# Side-chain swaps in a minibinder against a PilZ domain-containing protein

The target was a PilZ domain-containing protein from Paraburkholderia.

Target sequence: MRMRSGLDMRREVRTPLLFAPLLLNKDGRALAQVADLSSRGALLHARNGLLFRGETVSGWLQSAPIDDEDEIVLAVALDVRWISEDQERGWSRVGCEMHPLDHRSRVRLQDLIAKAAP

Starting binder sequence: SSKLKYILQPLLISLLPIPGQPPPKPDIEKVAKEGVKQLIENGLAEKVEIFMKGFKKIVKKLTERGQIEVDEETVEKLLERLAEEVKKAQ

Predicted complex (target, then binder):
């Protein structure tokens, strides 16, 4: 228990940040782990060579499973703006801009972010 | 608080496909132990059970999609034992 009150113990704890959402393609295949997420874009971790600068990835952001809470799944389209490869670690950081979301999708995005927070 | 910048280093990257190669056969126990270690180091030991449950589900989904190759029954048994060991240790 952090410094928060005991009332925060009444329900199951939200998924910790360690369960970053996954970016799935249209076939449901995991492409990347989401390292940072906002309404304007995403920072992804992906294996070297998997994503290419300049492509648009259409698919879903999927939150980690929680016992008594449904997964949050959000349809997104991301423009890959830059890739920074780390040859020693075998993975890349991938900076993406998110296509505009309507109001309902923005609310769902905030819920997904909140569910992943510590 | 609404940030997704997280405690775990790229934990799931070892589970993701490598272009031009067959699905990886990751060491699921090693990845799970590293996740638990990072949780404890960040003062989040109370989240270990949630982590273990979620990790099992992610591994199952990736296996069903053919993106990794693991024995799901072995994974469940190993992760249950790890969760029990963590409870007894703390």
């Amino acid at each position: 228990m952090r410094m928060r009150s005991g009332l925060d113990m009444r329900r199951e704890v939200r998924t910790p940040l360690l369960f970053a959402p996954l970016l799935l393609n249209k076939d449901g295949r995991a492409l990347a782990q989401v390292a940072d997420l906002s309404s304007r874009g995403a920072l992804l971790h992906a294996r070297n060579g998997l994503l290419f600068r300049g492509e648009t990835v259409s698919g879903w952001l999927q939150s980690a499973p929680i016992d008594d809470e449904d997964e949050i799944v959000l349809a997104v389209a991301l423009d890959v703006r830059w890739i920074s490869e780390d040859q020693e670690r075998g993975w890349s950081r991938v900076g993406c801009e998110m296509h505009p979301l309507d109001h309902r999708s923005r609310v769902r995005l905030q819920d997904l972010i909140a569910k992943a927070a510590p | 608080s609404s940030k997704l910048k997280y405690i775990l280093q790229p934990l799931l990257i070892s589970l993701l496909p490598i272009p031009g190669q067959p699905p990886p056969k990751p060491d699921i126990e090693k990845v799970a132990k590293e996740g638990v270690k990072q949780l404890i180091e960040n003062g989040l030991a109370e989240k270990v059970e949630i982590f273990m449950k979620g990790f099992k589900k992610i591994v199952k989904k990736l296996t069903e999609r053919g993106q990794i190759e693991v024995d799901e029954e072995t994974v469940e048994k190993l992760l249950e034992r790890l969760a029990e060991e963590v409870k007894k240790a703390q």

All structures and binding effects described here were computed, not measured.

## Design 1: p.Ile13Phe + p.Ile18Gly

There was reason to expect that p.Ile13Phe + p.Ile18Gly weakened binding, so the starting sequence remained the baseline. Binder Ile13, in the first helix, had rested against target His45, Arg47 and Trp91, while loop residue Ile18 also touched that arginine. The variant could not be placed reliably. Crowding by phenylalanine or lost packing at glycine may have been responsible.

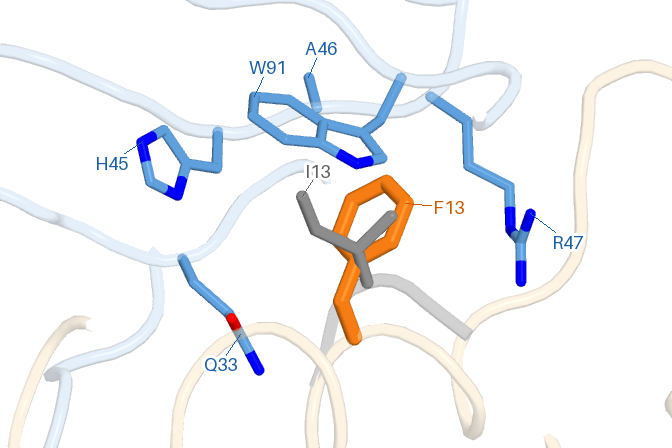
The p.Ile13Phe site, with the old side chain in gray, the new in orange, and target residues including His45, Arg47 and Trp91 in blue. Each close-up shows one of several predicted models, with close polar atoms joined by dashes; the discussion ignores those that don't recur across predictions.

## Design 2: p.Lys3Phe + p.Leu16Ser

Due to p.Lys3Phe + p.Leu16Ser, the predicted interaction was undermined, and both swaps were dropped. Of these binder loop residues, Lys3 had lacked a stable partner, whereas Leu16 had covered target Ala32. No dependable pose emerged. Small, polar serine plausibly gave up that hydrophobic contact, although its effect was not isolated.

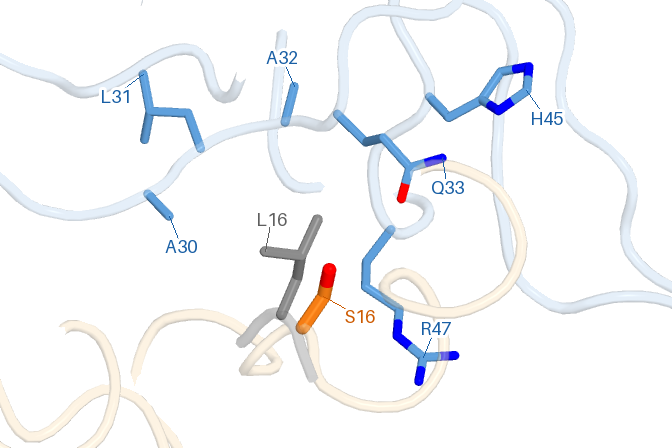
The p.Leu16Ser site near target Ala32, Gln33 and Arg47, with the variant overlaid on the earlier pose.

## Design 3: p.Pro19Trp

With p.Pro19Trp, predicted binding went down, and the baseline stood. Binder Pro19 had lain against target Gly49 and Leu50, but the variant's placement was uncertain. Proline's compact ring may have shaped this loop in a way that bulky tryptophan could not.

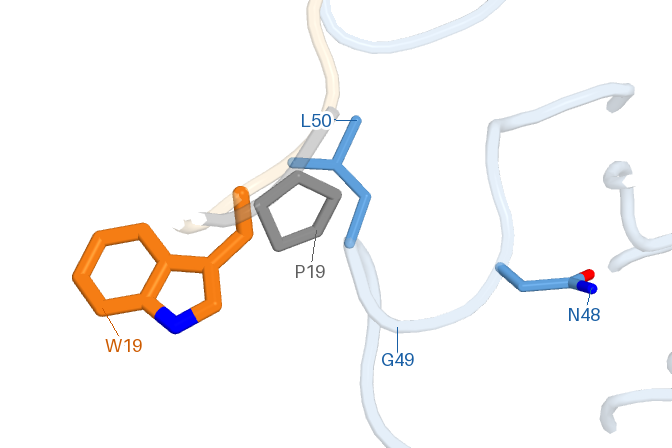
The p.Pro19Trp site near target Asn48, Gly49 and Leu50, with the variant overlaid on the earlier pose.

## Design 4: p.Leu8Val

The binder carrying p.Leu8Val was predicted to outperform the baseline and replaced it. In a binder loop, Leu8 had packed against target Leu18, whereas Val8 only grazed target Leu18, Phe19 and Gln33. Elsewhere, binder Ile13 gained a backbone hydrogen bond to target Gln33, and binder Ile50 met target Ile66. The shorter side chain perhaps let other parts of the binder settle closer.

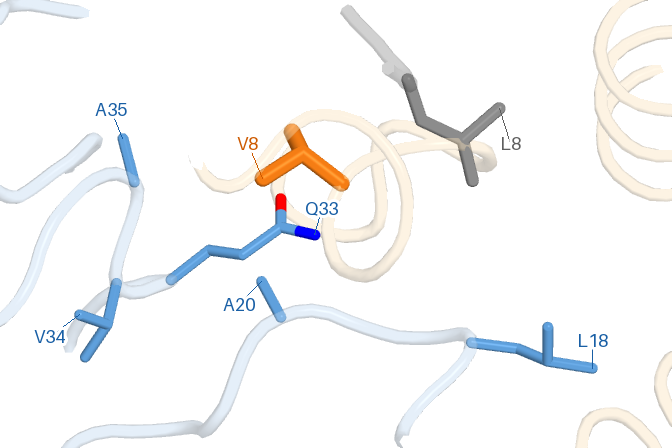
The p.Leu8Val site beside target Leu18, Gln33 and Ala35.

## Design 5: p.Ile13Val

Comparing p.Ile13Val with the baseline gave a large predicted advantage to the baseline, which was retained. Binder Ile13 had contacted target His45, Ala46 and Trp91, with backbone hydrogen bonds to target Gln33 and Arg47. Valine, only one carbon smaller, left no reliable pose. Together with the earlier phenylalanine design, this suggested a site closely fitted to isoleucine.

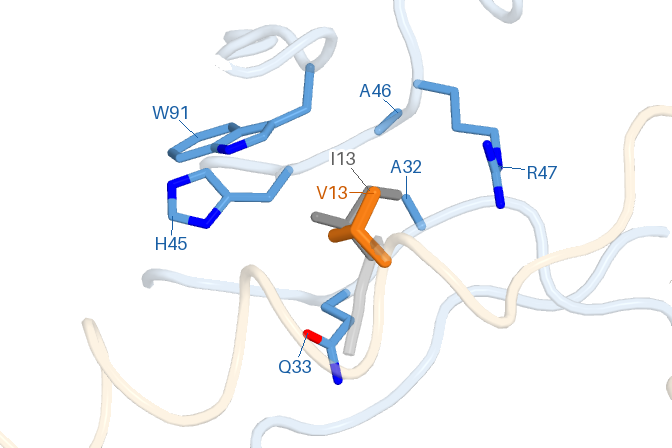
The p.Ile13Val site among target Gln33, His45, Arg47 and Trp91.

## Design 6: p.Gln67Tyr

There was reason to expect much weaker binding from p.Gln67Tyr, and it was discarded. Binder loop residue Gln67 had leaned on target Arg29 and Ala30 and hydrogen-bonded to the latter's backbone. The variant had no convincing placement. Tyrosine's rigid ring probably could not reproduce the bonding geometry of a flexible amide side chain.

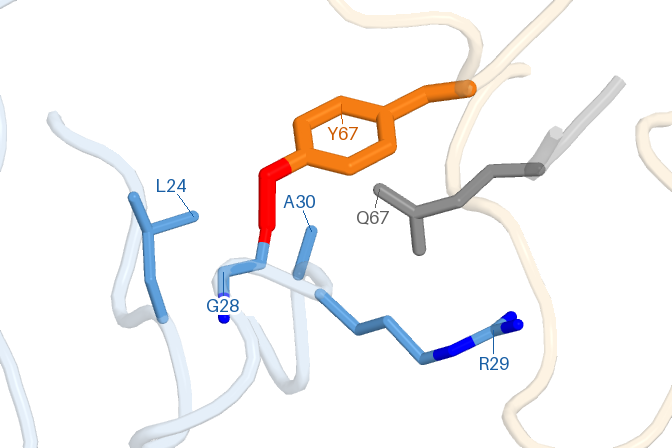
The p.Gln67Tyr site beside target Leu24, Arg29 and Ala30.

## Design 7: p.Gly54Lys

Due to p.Gly54Lys, the modelled interaction was severely undermined, so glycine stayed. Binder Gly54, in the third helix, had skimmed target Phe19, Pro65 and Ile66. With lysine, no trustworthy complex was obtained. A long, charged side chain was presumably hard to accommodate so close to this nonpolar patch.

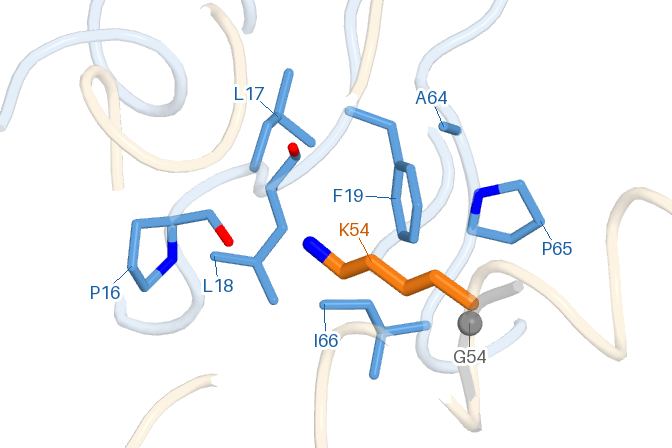
The p.Gly54Lys site near target Phe19, Pro65 and Ile66, with the variant overlaid on the earlier pose.

## Design 8: p.Leu12Phe + p.Gly54Trp

Predicted binding fell with p.Leu12Phe + p.Gly54Trp, and neither swap was kept. In the binder's first helix, Leu12 had touched target Phe19 and Gln33, but Phe12 retained only Gln33. Binder Trp54 packed against target Ala64, Pro65 and Ile66. The pose shifted, separating binder Lys47 from target Leu18 and binder Ile58 from target Phe19. The added bulk seemed to buy local contact at the expense of the wider fit.

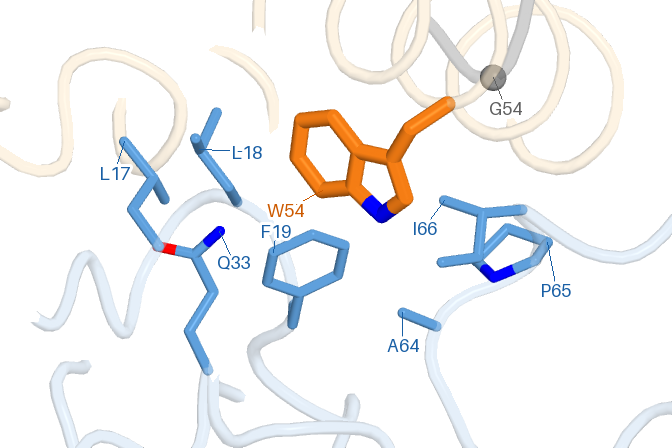
The p.Gly54Trp site beside target Phe19, Ala64, Pro65 and Ile66.

## Design 9: p.Ser2Lys + p.Ile58Tyr

With p.Ser2Lys + p.Ile58Tyr, the binder was predicted to outperform the baseline by far, and it became the new baseline. Binder Ser2 had made no lasting contact, while Lys2 brushed target Leu37, Ser38, Ser39 and Ile113. In the third helix, binder Ile58 had touched target Phe19, Ala64 and Pro65. Tyr58 packed against target Phe19, Ala64 and Ile66 and hydrogen-bonded to the backbone of target Ala20, which an isoleucine side chain cannot do.

The binder also moved. Its Lys3 met target Asp36, and its Leu4 paired backbones with target Leu37 and touched target Ile113, while its Ile13 lost both backbone hydrogen bonds to the target. The tyrosine bond and the newly engaged N-terminus were both plausible contributors, but neither swap was tested alone.

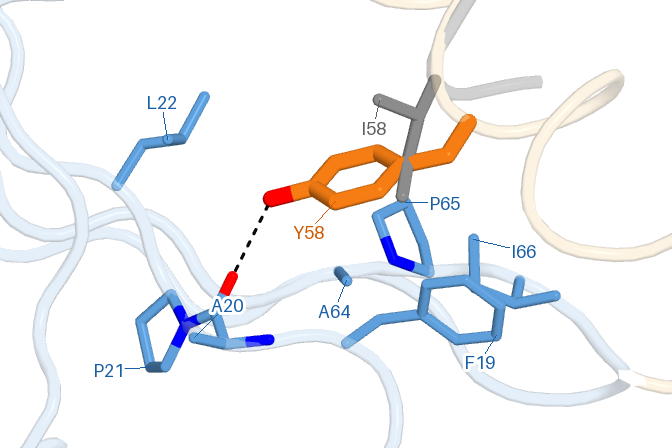
The p.Ile58Tyr site among target Phe19, Ala20, Ala64 and Ile66.

## Design 10: p.Ile50Leu

Between p.Ile50Leu and the baseline, predicted binding was about tied, and the swap was not adopted. Neither isoleucine nor leucine at binder position 50, in the third helix, held a steady target contact, so this exchange of isomers apparently had little to alter.

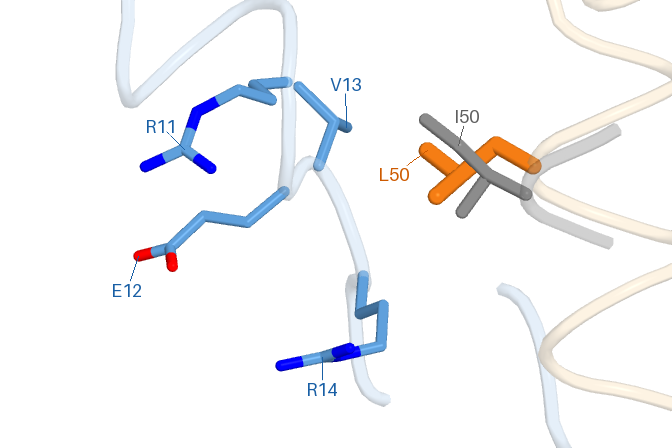
The p.Ile50Leu site with target Arg11, Glu12, Val13 and Arg14.

## Design 11: p.Ile50His

There was reason to expect that p.Ile50His made binding neither appreciably stronger nor weaker, and the baseline held. Unlike isoleucine, binder His50 reached target Thr15 and Leu18, though only faintly. Binder Pro10 gained contact with target Trp91 as binder Lys5 lost target Asp36, changes that may have offset each other.

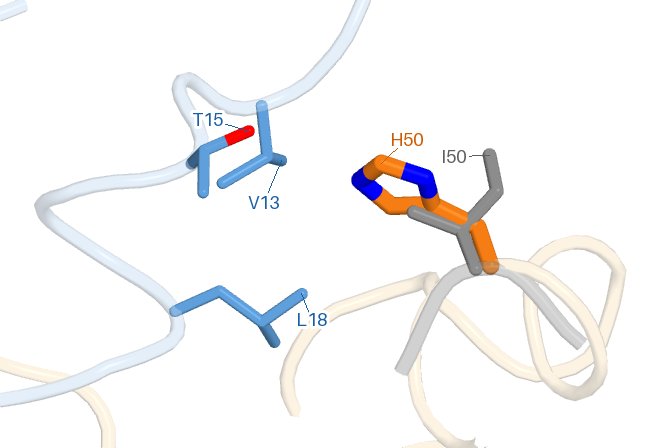
The p.Ile50His site beside target Val13, Thr15 and Leu18.

## Design 12: p.Val8Asn

Due to p.Val8Asn, the computed interaction was greatly undermined, and valine was retained. In the baseline's pose, binder Val8 sat against target Ala35, His45 and Trp91. Asn8 merely grazed target Leu17 and Gln33. The binder shifted, and its Leu4 lost both the backbone bond to target Leu37 and the packing against target Ile113 and Ala116. A polar amide likely suited this largely nonpolar site poorly.

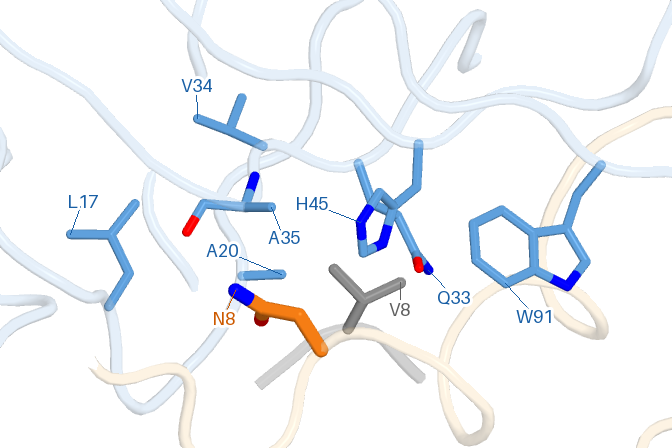
The p.Val8Asn site among target Leu17, Gln33, Ala35, His45 and Trp91.

## Design 13: p.Ile50Phe

Predicted binding went up with p.Ile50Phe, which joined the baseline. Where isoleucine had lacked a partner, binder Phe50 packed against target Thr15 and Leu18. Some contacts disappeared, including those of binder Phe55 with target Phe19 and binder Tyr58 with target Ile66. A large nonpolar ring apparently bridged a gap that leucine did not span and the smaller, more polar histidine scarcely crossed.

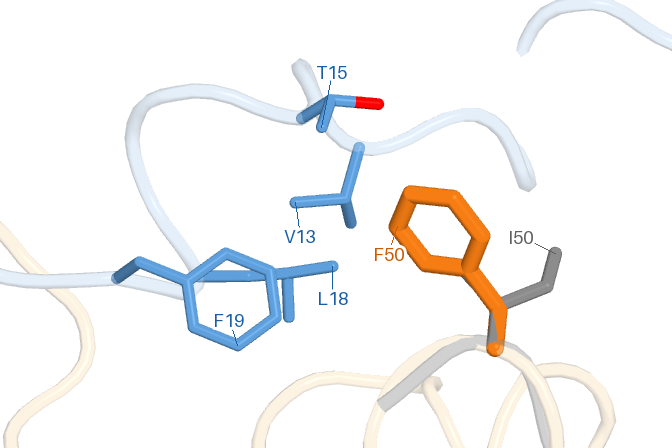
The p.Ile50Phe site beside target Thr15, Leu18 and Phe19.

## Design 14: p.Leu4Lys + p.Phe50Pro

The binder bearing p.Leu4Lys + p.Phe50Pro was predicted to fall far short of the baseline and was set aside. Binder Leu4, in a strand, had paired with target Leu37 and packed against target Ile113 and Ala116, while binder Phe50 had covered target Thr15 and Leu18. Neither replacement kept a stable contact, and the pose shifted. Lysine brought charge to a hydrophobic position and proline tends to disrupt helices, so either could have caused the loss.

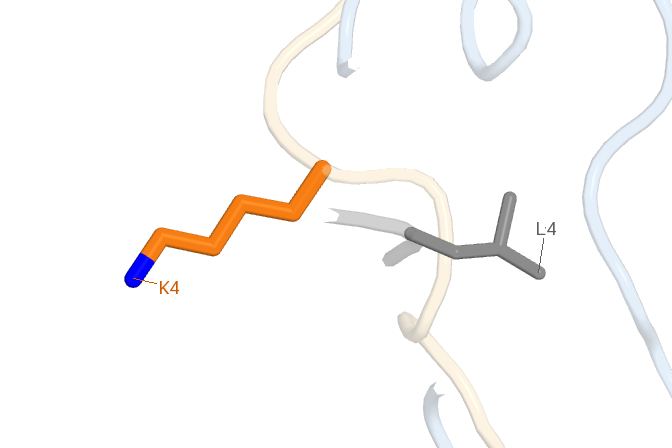
The p.Leu4Lys site, with the old binder overlaid on the new pose and no target residue near enough to draw.

## Design 15: p.Lys3Leu

Setting p.Lys3Leu against the baseline gave the predicted advantage to the baseline, so lysine stayed. Binder Lys3 had formed a salt bridge with target Asp36. Leucine still touched the aspartate but could not pair with its charge, which probably explained the decline. Binder Phe50 also lost contact with target Thr15.

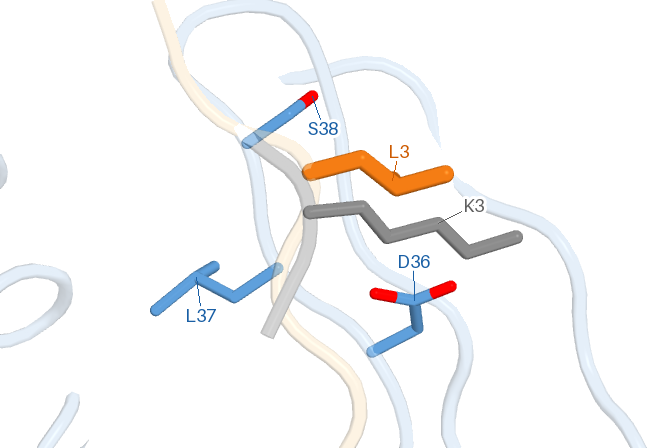
The p.Lys3Leu site beside target Asp36, Leu37 and Ser38.

## Design 16: p.Glu69Asp

There was reason to expect little change in binding from p.Glu69Asp, and it was not carried forward. Binder loop residue Glu69 had formed a salt bridge with target Arg29, which the shorter Asp69 hardly reached. A new backbone hydrogen bond from binder Gly66 to the same arginine may have compensated.

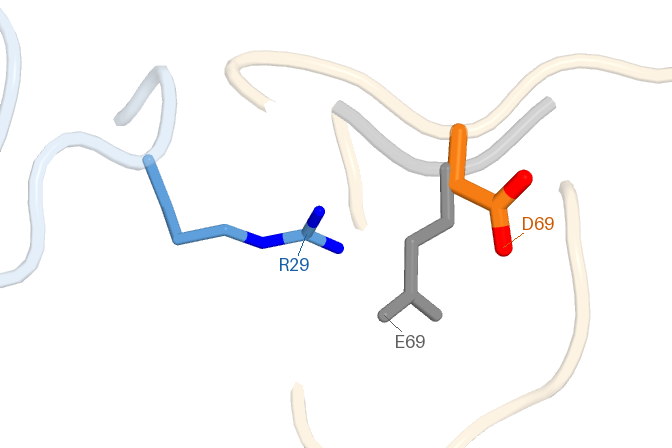
The p.Glu69Asp site beside target Arg29.

## The combination p.Ser2Lys + p.Leu8Val + p.Ile50Phe + p.Ile58Tyr

Design 13, which carried these four swaps, was the best overall. It was predicted to bind far better than the starting binder, and its interface was modelled with confidence.

Final binder sequence: SKKLKYIVQPLLISLLPIPGQPPPKPDIEKVAKEGVKQLIENGLAEKVEFFMKGFKKYVKKLTERGQIEVDEETVEKLLERLAEEVKKAQ

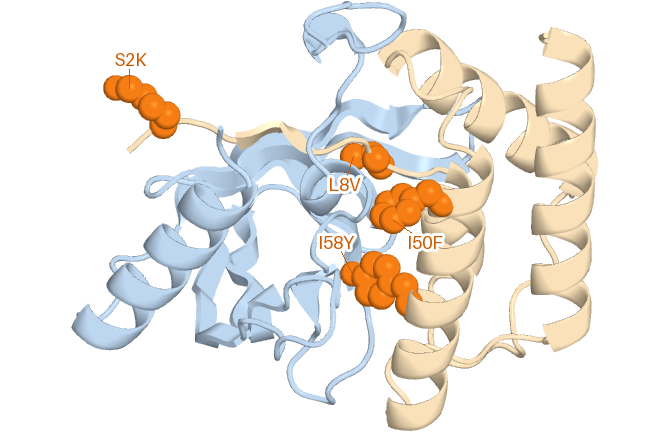
The final complex, with the target in pale blue, the binder in pale orange and the side chains that differ from the start as orange spheres.

## What the predictions favored

The predictions favored a binder whose N-terminal strand paired with the backbone of target Ala35 and Leu37. That segment appeared to need a positive charge at position 3 for target Asp36, a hydrophobic leucine at position 4 for target Ile113 and Ala116, and a compact valine at position 8 for target Ala35 and His45. On the third helix, Phe50 was preferred against target Thr15 and Leu18. Binder Tyr58 combined packing around target Phe19 with a hydrogen bond to target Ala20, although its benefit was never separated from that of binder Lys2.

Binder Ile13, Pro19 and Gln67 were best left alone when tested in the earlier pose, and all remained at the final interface. The predictions disfavored a polar amide at binder position 8, loss of charge at position 3 and lysine in place of Gly54. Paired swaps also cast doubt on added bulk at positions 12 and 54, charge at position 4 and proline at position 50.